# A nanobody against the sulfur carrier subunit of molybdopterin synthase

Target, the molybdopterin synthase sulfur carrier subunit from Chloroflexota: MQVNFSATYRNITGIRSFELDVNDGDTVSDGIQKILKLYPELRVHWMNEAGELHAHLTVILNKADILSLSEGLDTPLKPDDIFDFVPPVGGG

Starting nanobody: QVQLQESGGGLVQAGGSLRLSCAVSGILSEIDPMYWYRQAPGKQRELVAIILNDGTTVYADSAKGRFTISRDNTKNTVYLQMDNLKPEDTAVYYCNAYKGGTHYWGQGTQVTVSS

Computed backbone of the complex, before any changes:
Amino acid sequence: MQVNFSATYRNITGIRSFELDVNDGDTVSDGIQKILKLYPELRVHWMNEAGELHAHLTVILNKADILSLSEGLDTPLKPDDIFDFVPPVGGG
Amino acid sequence: QVQLQESGGGLVQAGGSLRLSCAVSGILSEIDPMYWYRQAPGKQRELVAIILNDGTTVYADSAKGRFTISRDNTKNTVYLQMDNLKPEDTAVYYCNAYKGGTHYWGQGTQVTVSS
């Protein structure tokens, strides 16, 4: 599946986009953990001290915010899916 | 503590090939990920490639299809094979290791691609 980083996350990782290998049954949560293995600097920006995703992180799956999906972080991933990670929108 | 030493840089004609090596002190299988970066004069350092212990690789768009990252844990060495080199590839290439929450950098090796 394709992963895209918006400006702030591009600067942290040094890459605009890449192809992530996903296995049958992987969820959005599993995909995020795979990304954090590749780019561990993102952890302080994406995760709180309790190991939960920061409420301000916007995760987009195929043009839909995961908060709009019924399964949220448990949503299954497909090889043709596209992740977009967007820094927080000001105001709020 | 991790120490890294790059080698294999040099002057090459456009269209040519080079193989960079990164010798790692300690046990390479305990270091994950390993990276190659490059920095051209006056530009920010940019990611070229990543390799994980499980063999997973990631490439920047500028490197995809031309460069290959690989590792040999028995020699504690990471490689970057660079084919079809272009003048835009001219940079100092750095190997980088992530261990224990810290990134360790080599001194870099100069790659110069002449037209």

The site on the target comprised helical residues K34, K37, L38, P40 and E41, strand residues F18, E19 and L20, and loop residues I15, D21 and Y39. It offered a hydrophobic patch with charged side chains nearby.

In the starting nanobody, P33 of CDR1 and I50, L52 and V58 of CDR2 gathered around target L38, while Y98 and H103 of CDR3 met target P40 and E41. Numbering is sequential along each chain and follows no antibody scheme.

However plausible they seem, the structures and binding effects below are only predictions, not measurements. Each variant was built on the best design so far and compared with it, and all swaps were in the nanobody.

## The charged rim at target K37 and E41

The first variant combined D32S in CDR1 with Y59F in CDR2 and was expected to be a weaker binder. D32 had grazed target K37, whereas serine made no lasting contact, and position 59 traded a faint touch on target I15 for one on E19. The nanobody also shifted, bringing its D61 near target E19, so repulsion between these acids may have contributed.

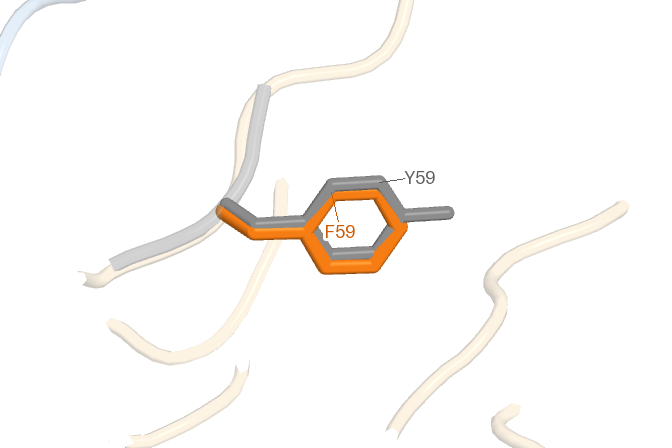
Y59F, old side chain gray and new orange, with the old binder overlaid on the new pose and no target residue (blue in other close-ups) near enough to draw. These views use one predicted model apiece and draw its polar contacts as dashes; the description keeps to bonds found in a majority of the models.

D54S in CDR2 with Y98H in CDR3 was predicted to impair binding severely. D54 had formed a salt bridge with target K37, and Y98 had rested on target P40. The variant could not be placed reliably, so its contacts were unknown, but either the lost charge or the smaller ring could have mattered.

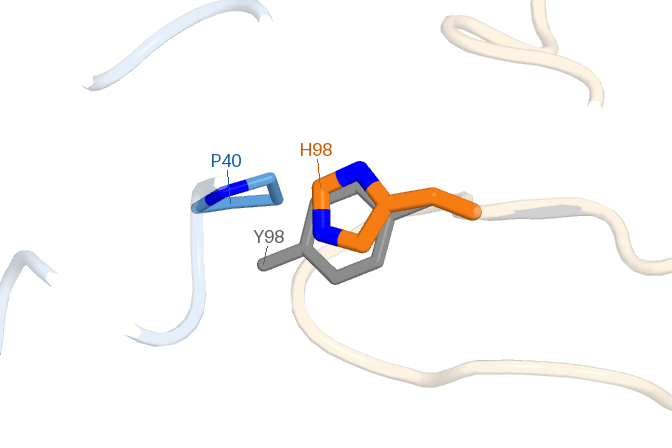
Y98H beside target P40, with the variant overlaid on the earlier pose.

Pairing D32L with H103Y was predicted to be highly damaging. The swaps removed an acid near target K37 and a histidine that had hydrogen-bonded to target E41. No dependable arrangement emerged to show what their replacements did.

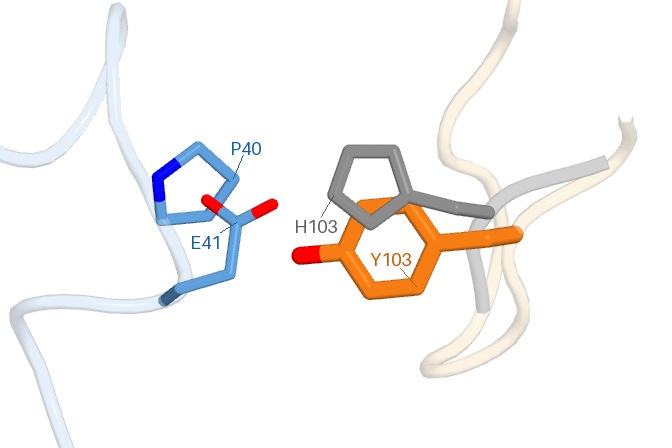
H103Y near target P40 and E41, with the variant overlaid on the earlier pose.

At the same positions, D32E and H103R were predicted to improve binding. The longer glutamate lay against target K37, and arginine replaced histidine's hydrogen bond to target E41 with a salt bridge. Better reach and charge matching probably outweighed the loss of packing by nanobody P33 on target L38 and by framework L47 on target G14. Both swaps were carried forward.

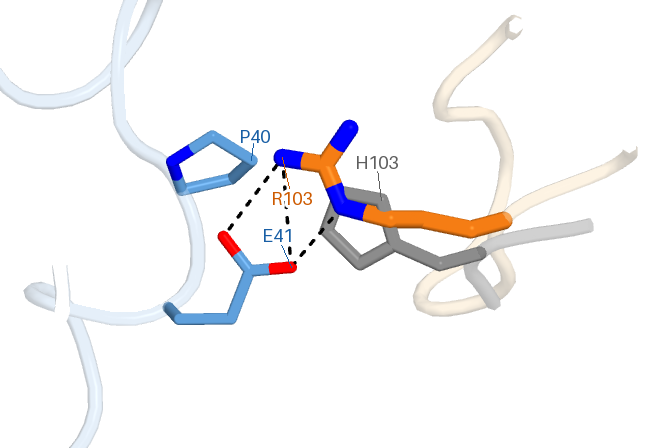
H103R with target P40 and E41.

## The surface from target L38 to E41

With I50L in CDR2 and Y98R in CDR3, the nanobody was expected to be a much weaker binder. I50 had nestled against target L38 and Y39, and Y98 against P40. No trustworthy complex was obtained, though altered branching at 50 or a charge in place of the ring at 98 might have fitted these nonpolar surfaces poorly.

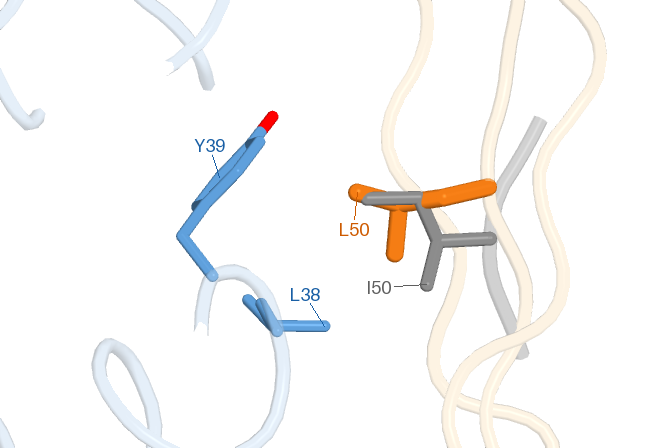
I50L with target L38 and Y39.

M34L in CDR1, together with the reversion R103H, was predicted to impair binding. Neither residue at 34 touched the target steadily. At 103, the salt bridge to target E41 gave way to a hydrogen bond, while nanobody P33 regained target L38. The lost charge pair was the likelier cause, although M34L could have acted within the nanobody.

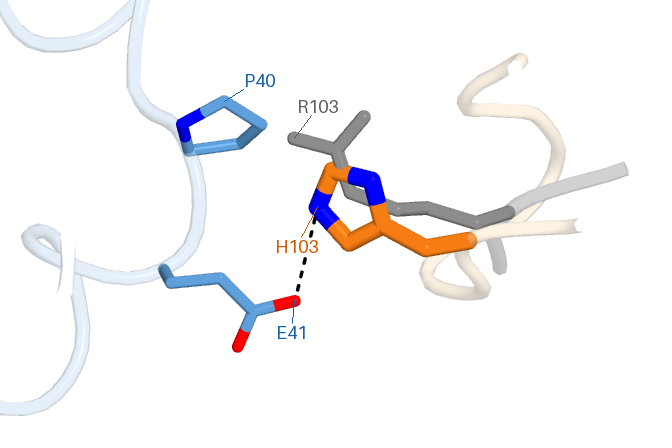
R103H with target P40 and E41.

Y35L in CDR1 and L52F in CDR2 were predicted to be very damaging. Y35 had hydrogen-bonded to the backbone of target L38, which a leucine side chain cannot do, and L52 had fitted against target K37 and L38. Phenylalanine may have been too bulky there, but the variant's placement was too uncertain to tell.

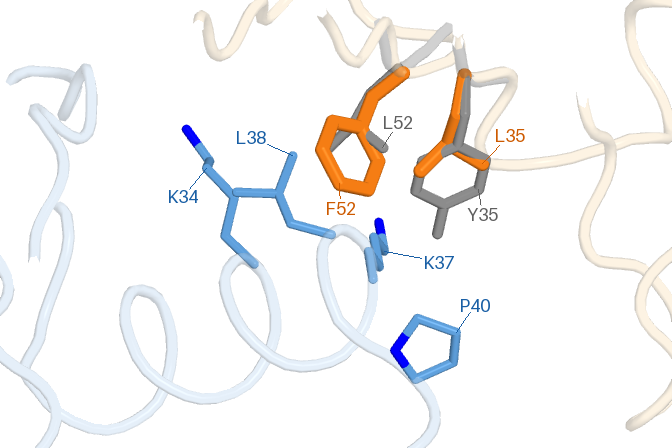
L52F and Y35L among target K34, K37, L38 and P40, with the variant overlaid on the earlier pose.

The aromatic swaps Y35F and Y98W were predicted to impair binding greatly. Lacking the hydroxyl, F35 lost the bond to the target backbone and only brushed L38 and P40. W98 covered target E41 as well as P40, yet a broader contact need not be a better one. Either swap could have been responsible.

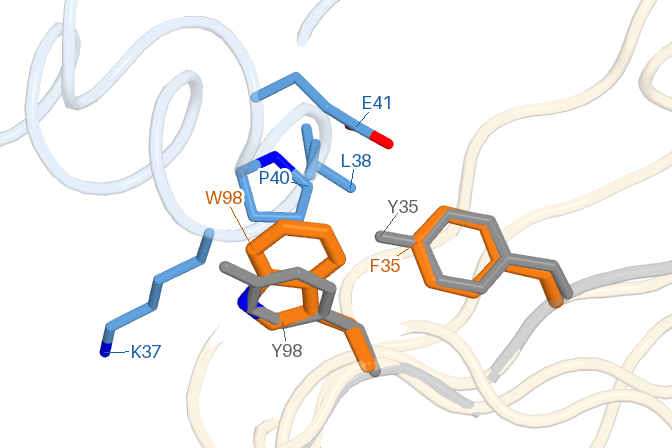
Y98W and Y35F with target K37, L38, P40 and E41.

## Nanobody positions 33 and 103

A variant carrying P33V and R103Y was expected to be a far weaker binder. P33 had only skimmed target K37, while R103 had paired with target E41. No reliable binding mode was found. Besides the lost charge, removing a rigid proline might have loosened CDR1.

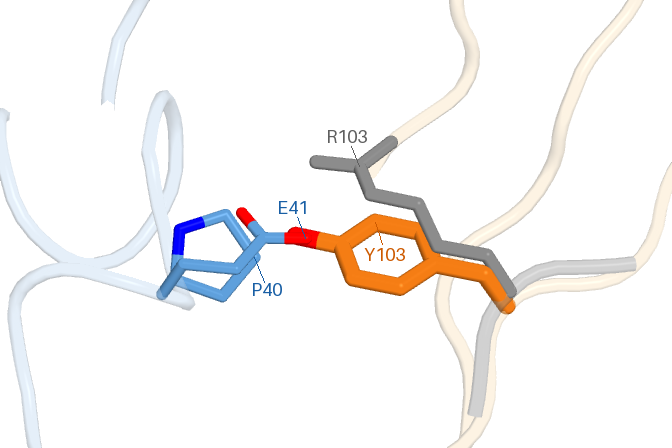
R103Y near target P40 and E41, with the variant overlaid on the earlier pose.

Combining P33V with R103H was predicted to be severely damaging. The salt-bridging arginine was again removed, and the new contacts could not be established. Histidine had cost less alongside M34L, which suggested that P33V added a penalty here.

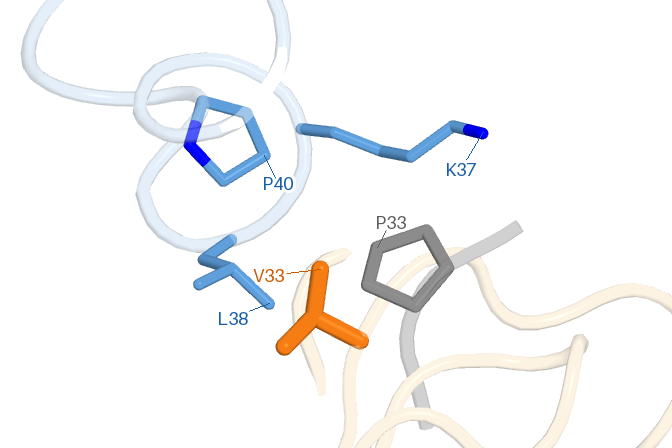
P33V with target K37, L38 and P40.

P33V with R103S was predicted to impair binding, though less sharply. Serine made no steady target contact, and V33 settled on target P40 as the nanobody shifted. Nanobody Y35 gained contact with target Y39, and nanobody Y37 with I15 and Y39. These gains apparently did not offset the lost salt bridge and the separation of nanobody E32, I50 and V58 from target K37, Y39 and F18, respectively.

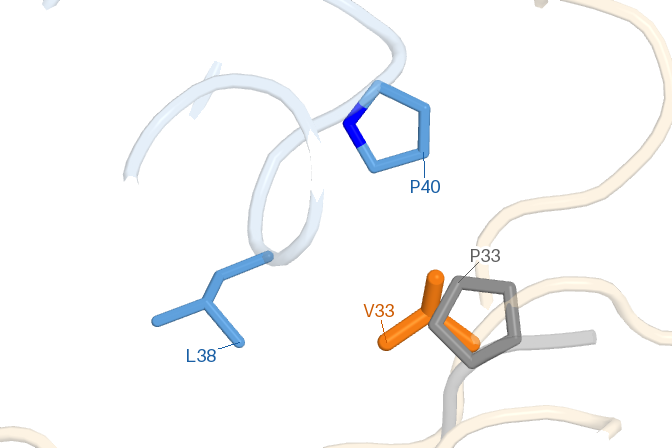
P33V near target L38 and P40, with the old binder overlaid on the new pose.

## CDR1 and CDR2 around target K37 and L38

E32W and I50V together were predicted to impair binding heavily. Tryptophan replaced the acid lying against target K37, and valine shortened the side chain that had spanned target L38 and Y39. Without a credible model of the complex, neither swap could be singled out.

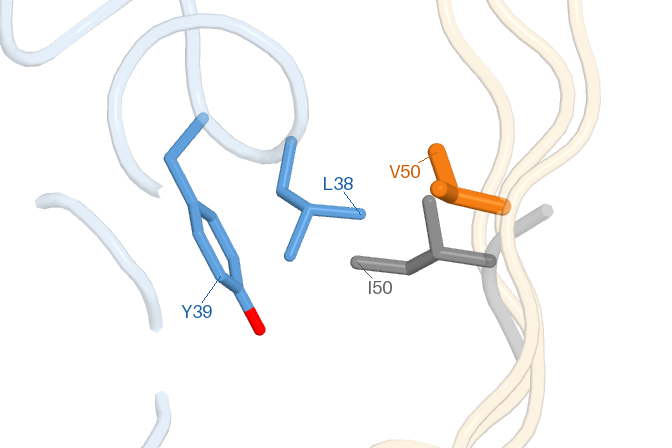
I50V with target L38 and Y39.

Y35V in CDR1 with T57H in CDR2 gave what was expected to be a stronger binder. V35 gave up the hydrogen bond to the backbone of target L38 and made no lasting contact. H57 lightly touched target E19 and D21, where threonine had brushed only E19. Nanobody P33 came to rest on target P40, and E32 no longer packed against target K37, although the pair formed a salt bridge in this design.

These contacts did not clearly explain the gain, but they suggested that the tyrosine's hydrogen bond was dispensable in this setting. Both swaps joined the best design so far.

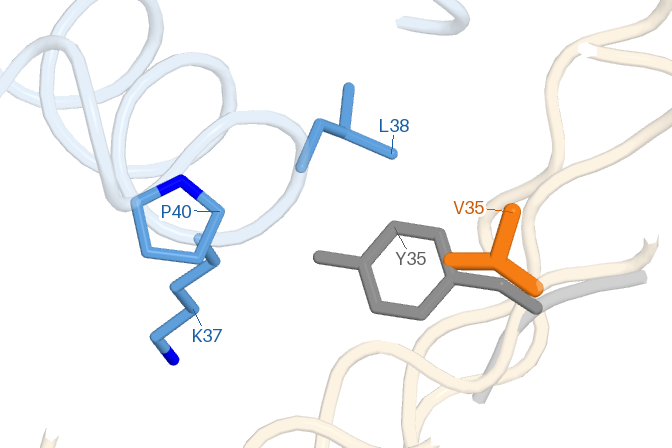
Y35V with target K37, L38 and P40.

Within CDR2, L52Y plus T56I was predicted to be highly damaging. L52 and T56 had both leaned on target L38, with L52 also meeting K37. The variant had no well-defined placement. As with L52F, crowding by a ring at 52 was one possible explanation.

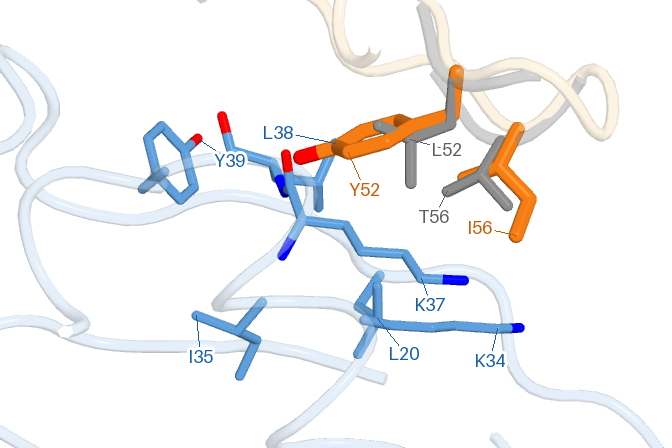
L52Y and T56I near target L20, K34, K37 and L38, with the variant overlaid on the earlier pose.

## The CDR2 face and the CDR3 edge

Trimming side chains through T56S and R103A was expected to yield a much weaker binder. Serine lost threonine's contact with target L38, and alanine lost the salt bridge to target E41. Neither found another partner, so both losses may have counted.

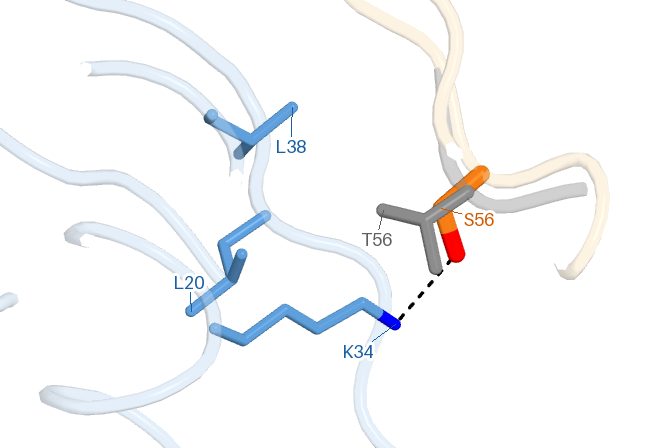
T56S with target L20, K34 and L38.

T56L with V58I was predicted to be tolerated, leaving binding about the same. Position 56 moved from target L38 to L20, D21 and K34, while I58 kept valine's contacts with target F18 and L38. Nanobody E32 lost its salt bridge to target K37, perhaps cancelling any gain from the new packing. The swaps were not kept.

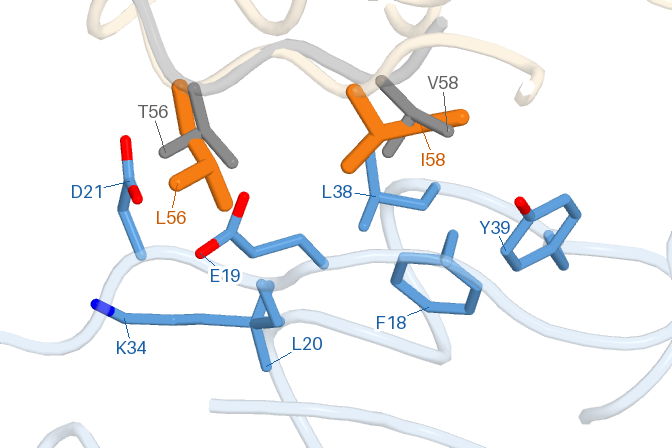
V58I and T56L with target F18, L20, D21, K34 and L38.

Together, I50V and R103Y were predicted to be damaging. Valine still met target L38 but no longer reached Y39, and framework L47 lost target I15. Y103 hydrogen-bonded to the side chain and backbone of target E41, but these neutral bonds may have been a poor substitute for a salt bridge.

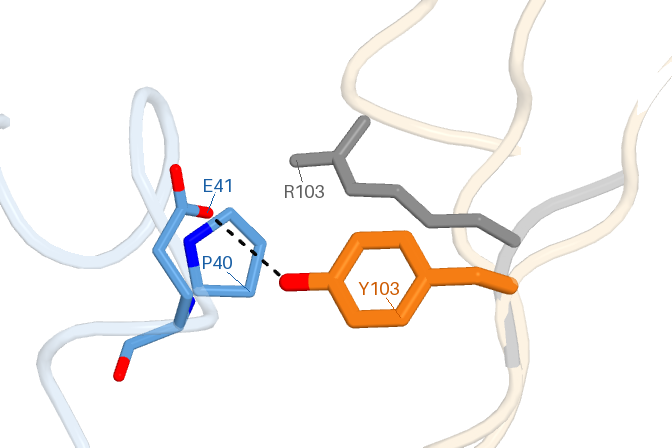
R103Y with target P40 and E41.

L52W with R103I was predicted to impair binding drastically. A large ring replaced the leucine against target K37 and L38, and a nonpolar side chain replaced the partner of target E41. Crowding and lost charge pairing were both plausible, but no reliable complex was available to distinguish them.

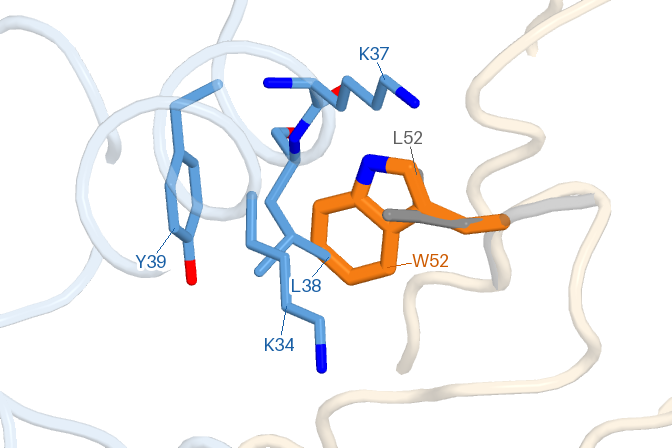
L52W near target K34, K37, L38 and Y39, with the variant overlaid on the earlier pose.

## The whole interface

The best design overall carried D32E, Y35V, T57H and H103R: QVQLQESGGGLVQAGGSLRLSCAVSGILSEIEPMVWYRQAPGKQRELVAIILNDGTHVYADSAKGRFTISRDNTKNTVYLQMDNLKPEDTAVYYCNAYKGGTRYWGQGTQVTVSS

It was expected to be a much stronger binder than the starting nanobody, although its interface was modelled with only moderate confidence.

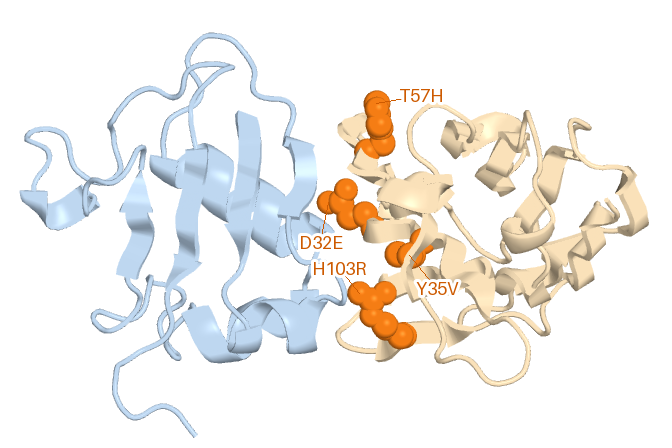
The final complex, with the target pale blue, the nanobody pale orange and the side chains that differ from the start as orange spheres.

The predictions favored a hydrophobic center of moderately sized side chains. Nanobody I50, L52, T56 and V58 surrounded target L38, with I50 extending to Y39 and V58 to F18. Nanobody P33 and Y98 covered target P40, and L47 met target I15. At the rim, complementary charges were favored: glutamate at 32 for target K37, and arginine at 103 for target E41. Every variant that gave up this arginine fared worse. Valine at 35 and histidine at 57 were favored as a pair, while leucine at 56 with isoleucine at 58 was tolerated.

Because swaps always came in pairs, lessons about single positions remained inferences. With that caution, the predictions argued against aromatic rings at 52, against replacing P33, I50 or Y98, and against removing the charges that faced target K37 and E41.